The binder covered a largely helical surface, part hydrophobic and part charged, on a Skp1-related protein from Caenorhabditis. All structures and binding effects described here were computed, not measured.

Target sequence: MTDEPMEPVKYFKLESKENTELKISALAAEQSGLLSKMVKHLDLSADYENMEPIPITNISEKTLVKVIEWCEKHKEDPMLEDRLPDPPVVVIPDWDQEFLQIDNVELFDLIVAVNYLNIQRLMNYACKKVALMGKGKSPEELRVIFGIPTDEEDAEMERAAAEKIKAEREAAAVNSH

Starting 65-residue minibinder: MSRRERRLRRLALRAAAPAERRNPPGRAIVIETGPDEVLVLFFREVDAEPYAPPRNFTFEELERL

In silico complex, binder last:
Amino acid sequence: MTDEPMEPVKYFKLESKENTELKISALAAEQSGLLSKMVKHLDLSADYENMEPIPITNISEKTLVKVIEWCEKHKEDPMLEDRLPDPPVVVIPDWDQEFLQIDNVELFDLIVAVNYLNIQRLMNYACKKVALMGKGKSPEELRVIFGIPTDEEDAEMERAAAEKIKAEREAAAVNSH
Amino acid sequence: MSRRERRLRRLALRAAAPAERRNPPGRAIVIETGPDEVLVLFFREVDAEPYAPPRNFTFEELERL
Repeated sequence: MTDEPMEPVKYFKLESKENTELKISALAAEQSGLLSKMVKHLDLSADYENMEPIPITNISEKTLVKVIEWCEKHKEDPMLEDRLPDPPVVVIPDWDQEFLQIDNVELFDLIVAVNYLNIQRLMNYACKKVALMGKGKSPEELRVIFGIPTDEEDAEMERAAAEKIKAEREAAAVNSH
Repeated sequence: MSRRERRLRRLALRAAAPAERRNPPGRAIVIETGPDEVLVLFFREVDAEPYAPPRNFTFEELERL
């Protein structure tokens, strides 16, 4: 053990869709394009106890915990350059392969969150995993893997929605007497 | 399921299967990210490498494709 840190680690509060308060270090937050912008506009003079949480109301606690875990693990990674016009070959490191051993629903929830938070490196890894899952699959197999409705299921849903709207209009018309 | 979801699947299949005489086969996967927003992933069939960065679209933008 060496000396205590010369400056304390700065933390920020995040608030999930469920209003759960979660904690992220300032260094980890830099992996997110959205959080790094929001942090720049905050008054950092407030201590952690009195700090207002940053609301992330479109992301569940489960997914946000997952995102924070990744950001803390990778907080010392260099940022990707904005001028990568050609997509590079993406290789998922061993730790990230294990991190992404989650079910398909969780993976898509993670991708949605990562897109919103603008975490480019994790986006590249998660999208590569989705691409690998789809490699060599027929359109029918892809529908099963990703839970995509068939054309018949779509048509049934449209008929059900139209019937609901018709029933609502008929109920409204009766009330006009 | 909406008419928009059907269009998105059709557009994703079309984007992923370029004309046989122009480009090698690629695929697209469409992920809904919001009420009127999607993320489209573009990857090569042979090795699952991206051939374009992921792109965000509104449903209106996709209809113009």

Each variant was made from, and compared with, the best design so far, termed the baseline.

## Variant 1: I29V+T33S+E45V

In the binder's first strand, I29 lay against target V130 and F146, and T33 grazed target V112 and N115. Loop residue E45 skimmed target K135 to K137. Predicted affinity increased greatly, and this variant became the baseline.

V29 kept both hydrophobic partners, S33 settled against V112, and V45 made no lasting contact. Binder R9 also reached target P149. The smaller side chains may have eased the fit, but no single mutation could be credited.

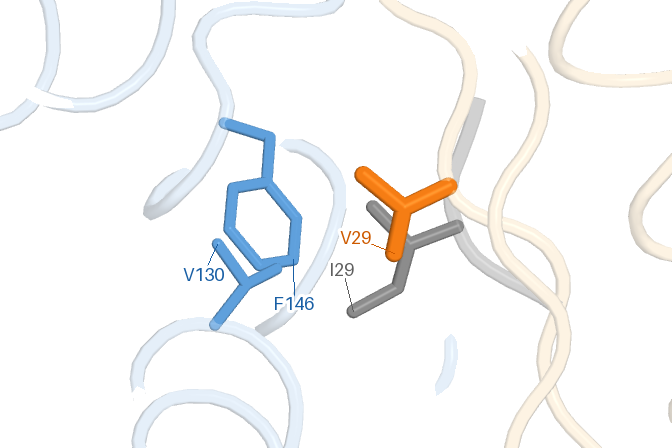
I29V beside target V130 and F146, with the old side chain in gray, the new one in orange and target residues in blue. In every panel, a dashed line is a polar contact in that particular model; the text counts only contacts that most of the models share.

## Variant 2: R9W

R9, in the binder's first helix, rested on target P149. Tryptophan seemed to diminish predicted affinity. W9 contacted target I148 instead. The mutation removed a positive charge near the target's acidic D151 and D154, which may explain the loss, although R9 had formed no salt bridge.

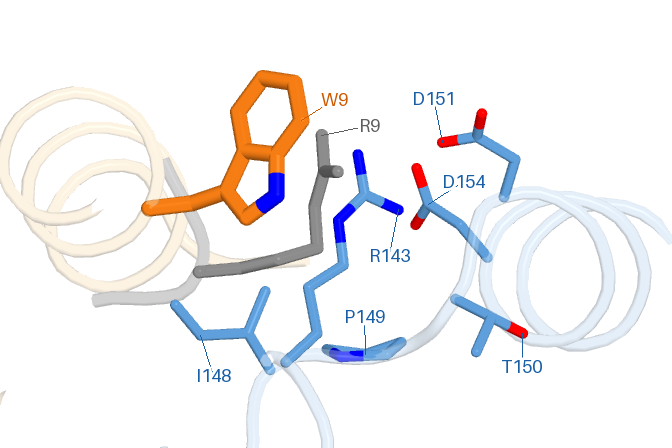
R9W with target R143, I148 to D151, and D154.

## Variant 3: N56F

N56, in the binder's third strand, lightly touched target N115 and had hydrogen-bonded to it in the starting design. Phenylalanine was predicted to strongly disfavor complex formation. No reliable binding arrangement emerged, so contacts could not be interpreted. A bulky ring unable to form that bond plausibly suited this polar spot poorly.

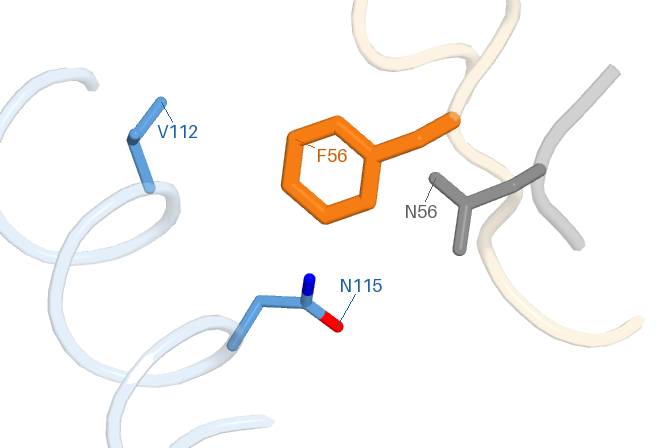
N56F with target V112 and N115.

## Variant 4: R9M

Methionine replaced binder R9, the helix residue lying against target P149. The modelled complex was probably much looser than the baseline. M9 retained P149 and added target M157, but binder R27 lost its hydrogen bonds to the backbone of target G134 and K137. As with tryptophan, hydrophobic contact apparently could not substitute for arginine.

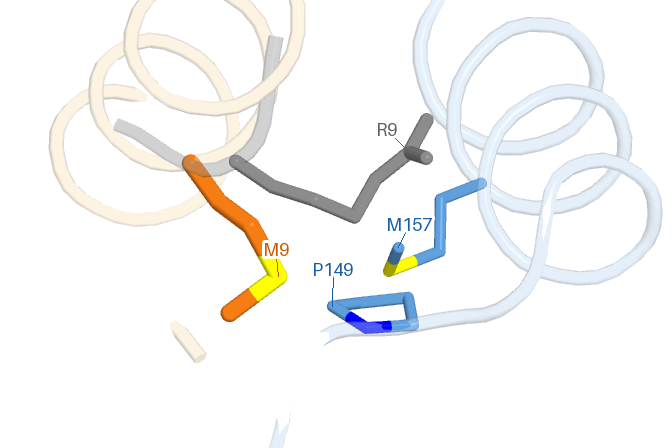
R9M with target P149 and M157, the old binder overlaid on the new pose.

## Variant 5: P50I

P50, in a binder loop, only brushed target P87. With isoleucine, predicted affinity increased, and the mutation was carried forward.

I50 nestled against target P87, C127 and K128, and binder V45 gained a backbone hydrogen bond with target G136. The branched hydrophobic side chain probably filled space that proline had left open, outweighing the loss of a salt bridge between binder E49 and K128.

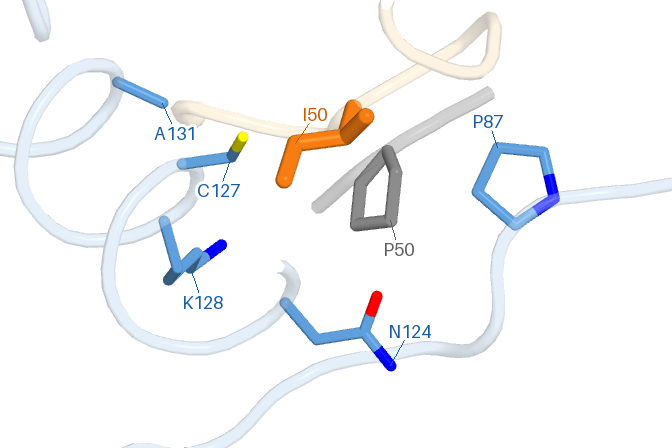
P50I with target P87, N124, C127, K128 and A131.

## Variant 6: S2T+L13E+F43W

Binder S2 had no persistent contact, helix residue L13 grazed target D151 and D154, and second-strand F43 lay over target A131 and G134. Together, the mutations appeared to diminish predicted affinity sharply.

Neither T2 nor E13 engaged the target. W43 additionally reached target L142, while binder V45 lost its bond to G136. The larger ring may have displaced the neighboring loop, though its effect was not isolated.

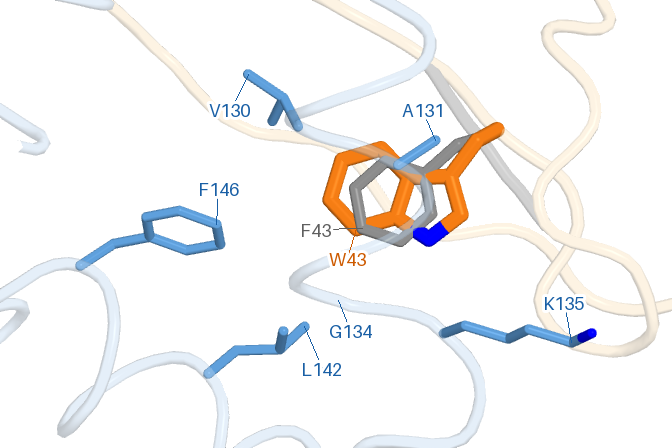
F43W with target V130, A131, G134, K135, L142 and F146.

## Variant 7: N23E+F43W

Binder loop residue N23 made no stable contact, whereas F43 covered target A131 and G134. The pair was predicted to strongly disfavor complex formation, and the binder could not be placed with confidence. Tryptophan was the mutation shared with variant 6, although a contribution from E23 could not be excluded.

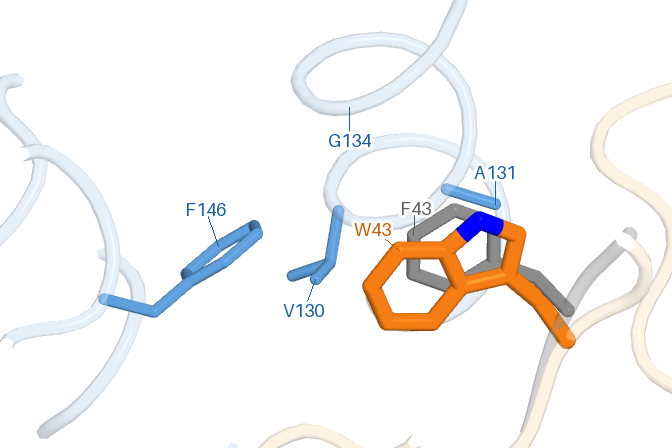
F43W with target V130, A131, G134 and F146.

## Variant 8: L39H

L39, in the binder's second strand, sat against target N115. The histidine variant was modelled as probably far looser than the baseline. H39 contacted target M123 instead, and binder S33 lost target V112. A rigid, polar ring likely fitted less well than leucine beside target I111 and M123.

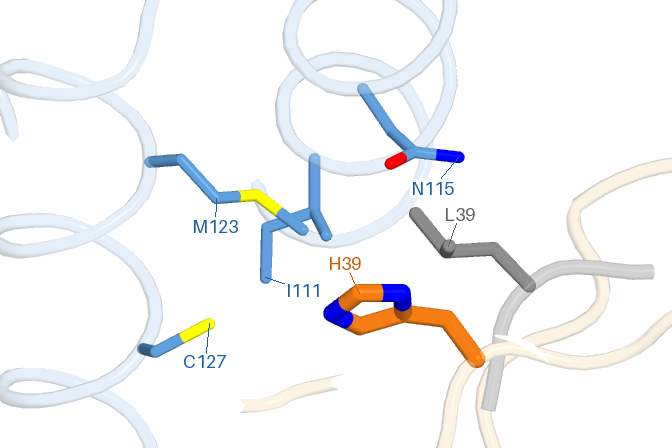
L39H with target I111, N115, M123 and C127.

## Variant 9: A48Y

Binder loop residue A48 was tucked against target A131, L132 and K135, with its backbone hydrogen-bonded to target K128. With tyrosine, predicted affinity decreased greatly. Y48 lost both L132 and that bond, although binder E49 gained polar contacts. The site probably had room for only a small side chain.

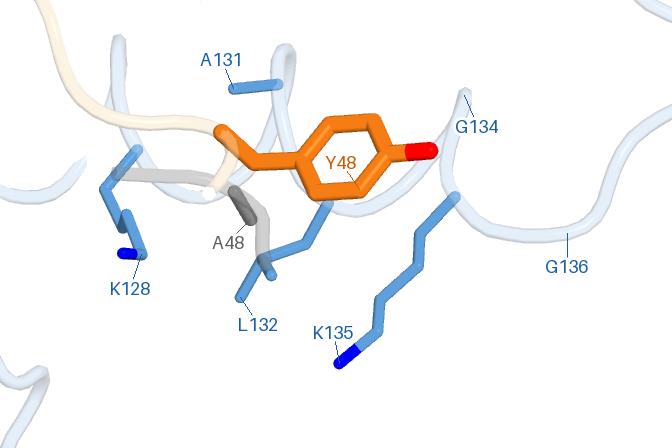
A48Y with target K128, A131, L132 and G134 to G136.

## Variant 10: S33Y+N56K

Binder S33 touched target V112, and N56 formed a hydrogen bond with target N115 in this baseline. The two mutations seemed to diminish predicted affinity. Y33 found no stable partner, and K56 merely grazed N115. Either loss could have been responsible, since both new side chains may have been too long for these close contacts.

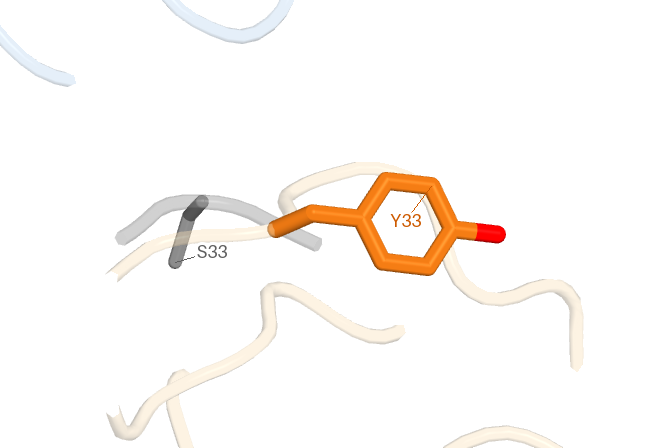
S33Y, with the old binder overlaid on the new pose and no target residue near enough to draw.

## Variant 11: V46D

V46, in a binder loop, made only glancing contact with target K135. Aspartate was predicted to leave complex formation essentially unaffected, and the baseline was retained. D46 remained just as peripheral and formed no salt bridge with the lysine, which probably explained why the added charge mattered little.

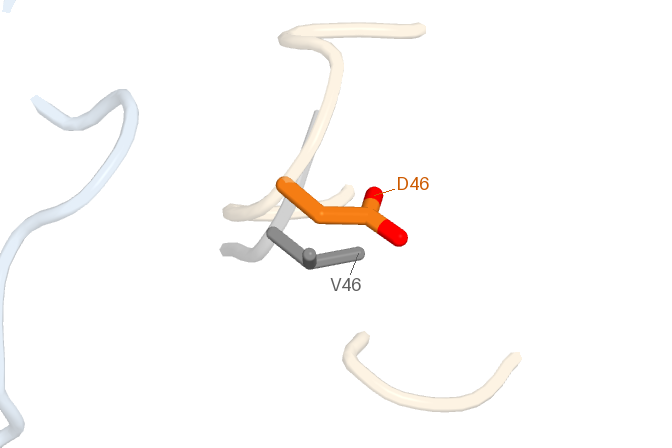
V46D, with no target residue near enough to draw.

## Variant 12: R9Y+E32R+V45D

Binder R9 rested on target P149, and first-strand E32 skimmed target V112. V45 lay against target G136, joined to it backbone to backbone. The modelled complex was probably much looser than the baseline.

Y9 only brushed target I148, R32 stayed marginal, and D45 hydrogen-bonded to the G136 backbone but no longer packed there. New salt bridges from binder R6 and R10 to target D154 did not compensate. The result matched the other R9 replacements, but the causes could not be separated.

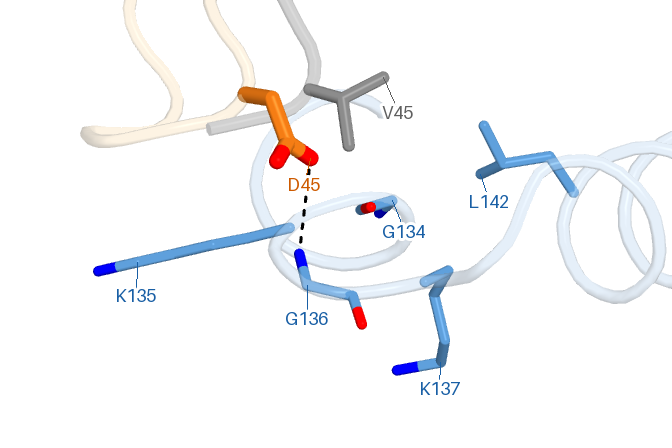
V45D with target G134 to K137 and L142.

## Variant 13: R3E+L13E

In the binder's first helix, R3 had no lasting contact, and L13 grazed target D151 and D154. Predicted affinity increased, and this variant became the baseline.

E3 remained unengaged, while E13 formed a salt bridge with target R143 despite the like charge of nearby D151. That bridge may have helped, but L13E had made no such contact in variant 6, and neither mutation was tested alone.

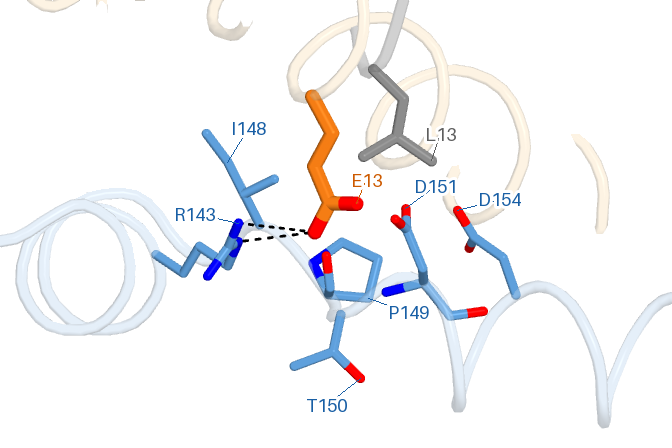
L13E with target R143, I148 to D151, and D154.

## Variant 14: F43W+V46E

Binder F43 lay over target A131 and G134, and V46 was at the fringe of target K135. The pair appeared to diminish predicted affinity sharply.

W43 exchanged G134 for target V130, E46 stayed peripheral, and binder R27 lost its bond to the target K137 backbone. Because an acidic residue had been tolerated at position 46 and every F43W variant had fared poorly, the oversized ring was the likelier cause.

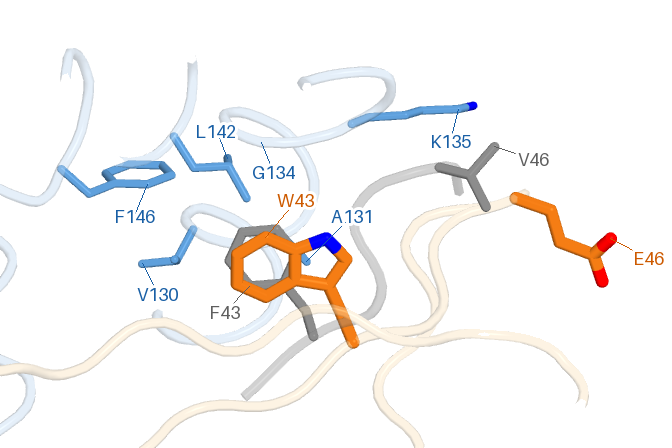
F43W+V46E with target V130, A131, G134, K135, L142 and F146.

## Variant 15: P25G

P25, in the binder loop preceding the first strand, had no persistent target contact. Glycine was predicted to strongly disfavor complex formation.

G25 was equally unengaged, but binder E20 lost target P139, and R27 lost target S138 and its bond to K137. Proline restricts backbone motion, so it may have held these neighbors in position.

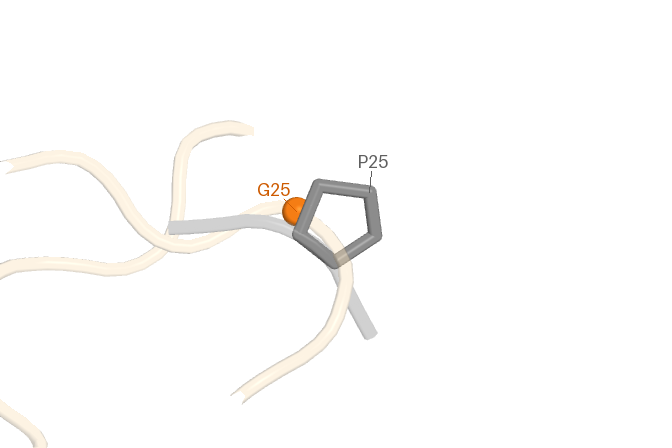
P25G, with no target residue near enough to draw.

## Final design and target preferences

The best design overall was variant 13, which carried R3E+L13E+I29V+T33S+E45V+P50I. It had a confidently modelled interface and was predicted to bind far better than the starting design.

Final sequence: MSERERRLRRLAERAAAPAERRNPPGRAVVIESGPDEVLVLFFRVVDAEIYAPPRNFTFEELERL

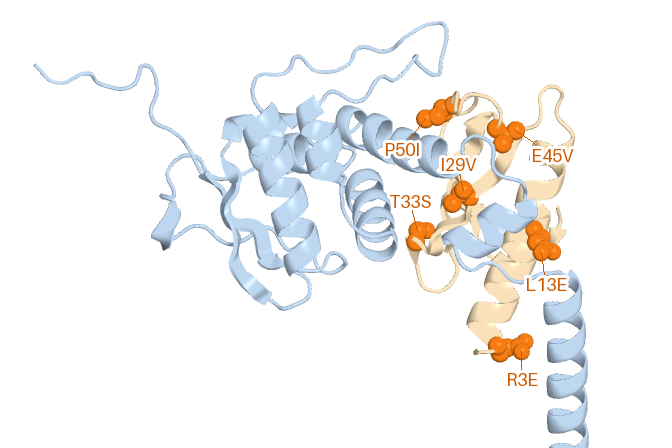
The final complex, with the target in pale blue, the binder in pale orange and side chains differing from the start as orange spheres.

The predictions favored hydrophobic strand residues across the target's helices: binder V29 on V130 and F146, I31 on F108 and I111, L41 on C127 and V130, and F43 on A131 and G134, with leucine at position 39. I31 and L41 were never varied. The binder's adjoining loop was best served by a small residue at 48 and a branched hydrophobic one at 50.

Around this core, the favored design used binder N56 to hydrogen-bond with target N115, and R27 and V45 to bond with the backbone of the target's G136 and K137. It kept arginine at 9 beside target P149 and, more tentatively, benefited from glutamate at 13 opposite target R143.

The predictions argued against large aromatics at binder positions 48, 56 and probably 33, histidine at 39, uncharged replacements for R9, glycine in place of P25, and, by inference from combined mutations, tryptophan at 43.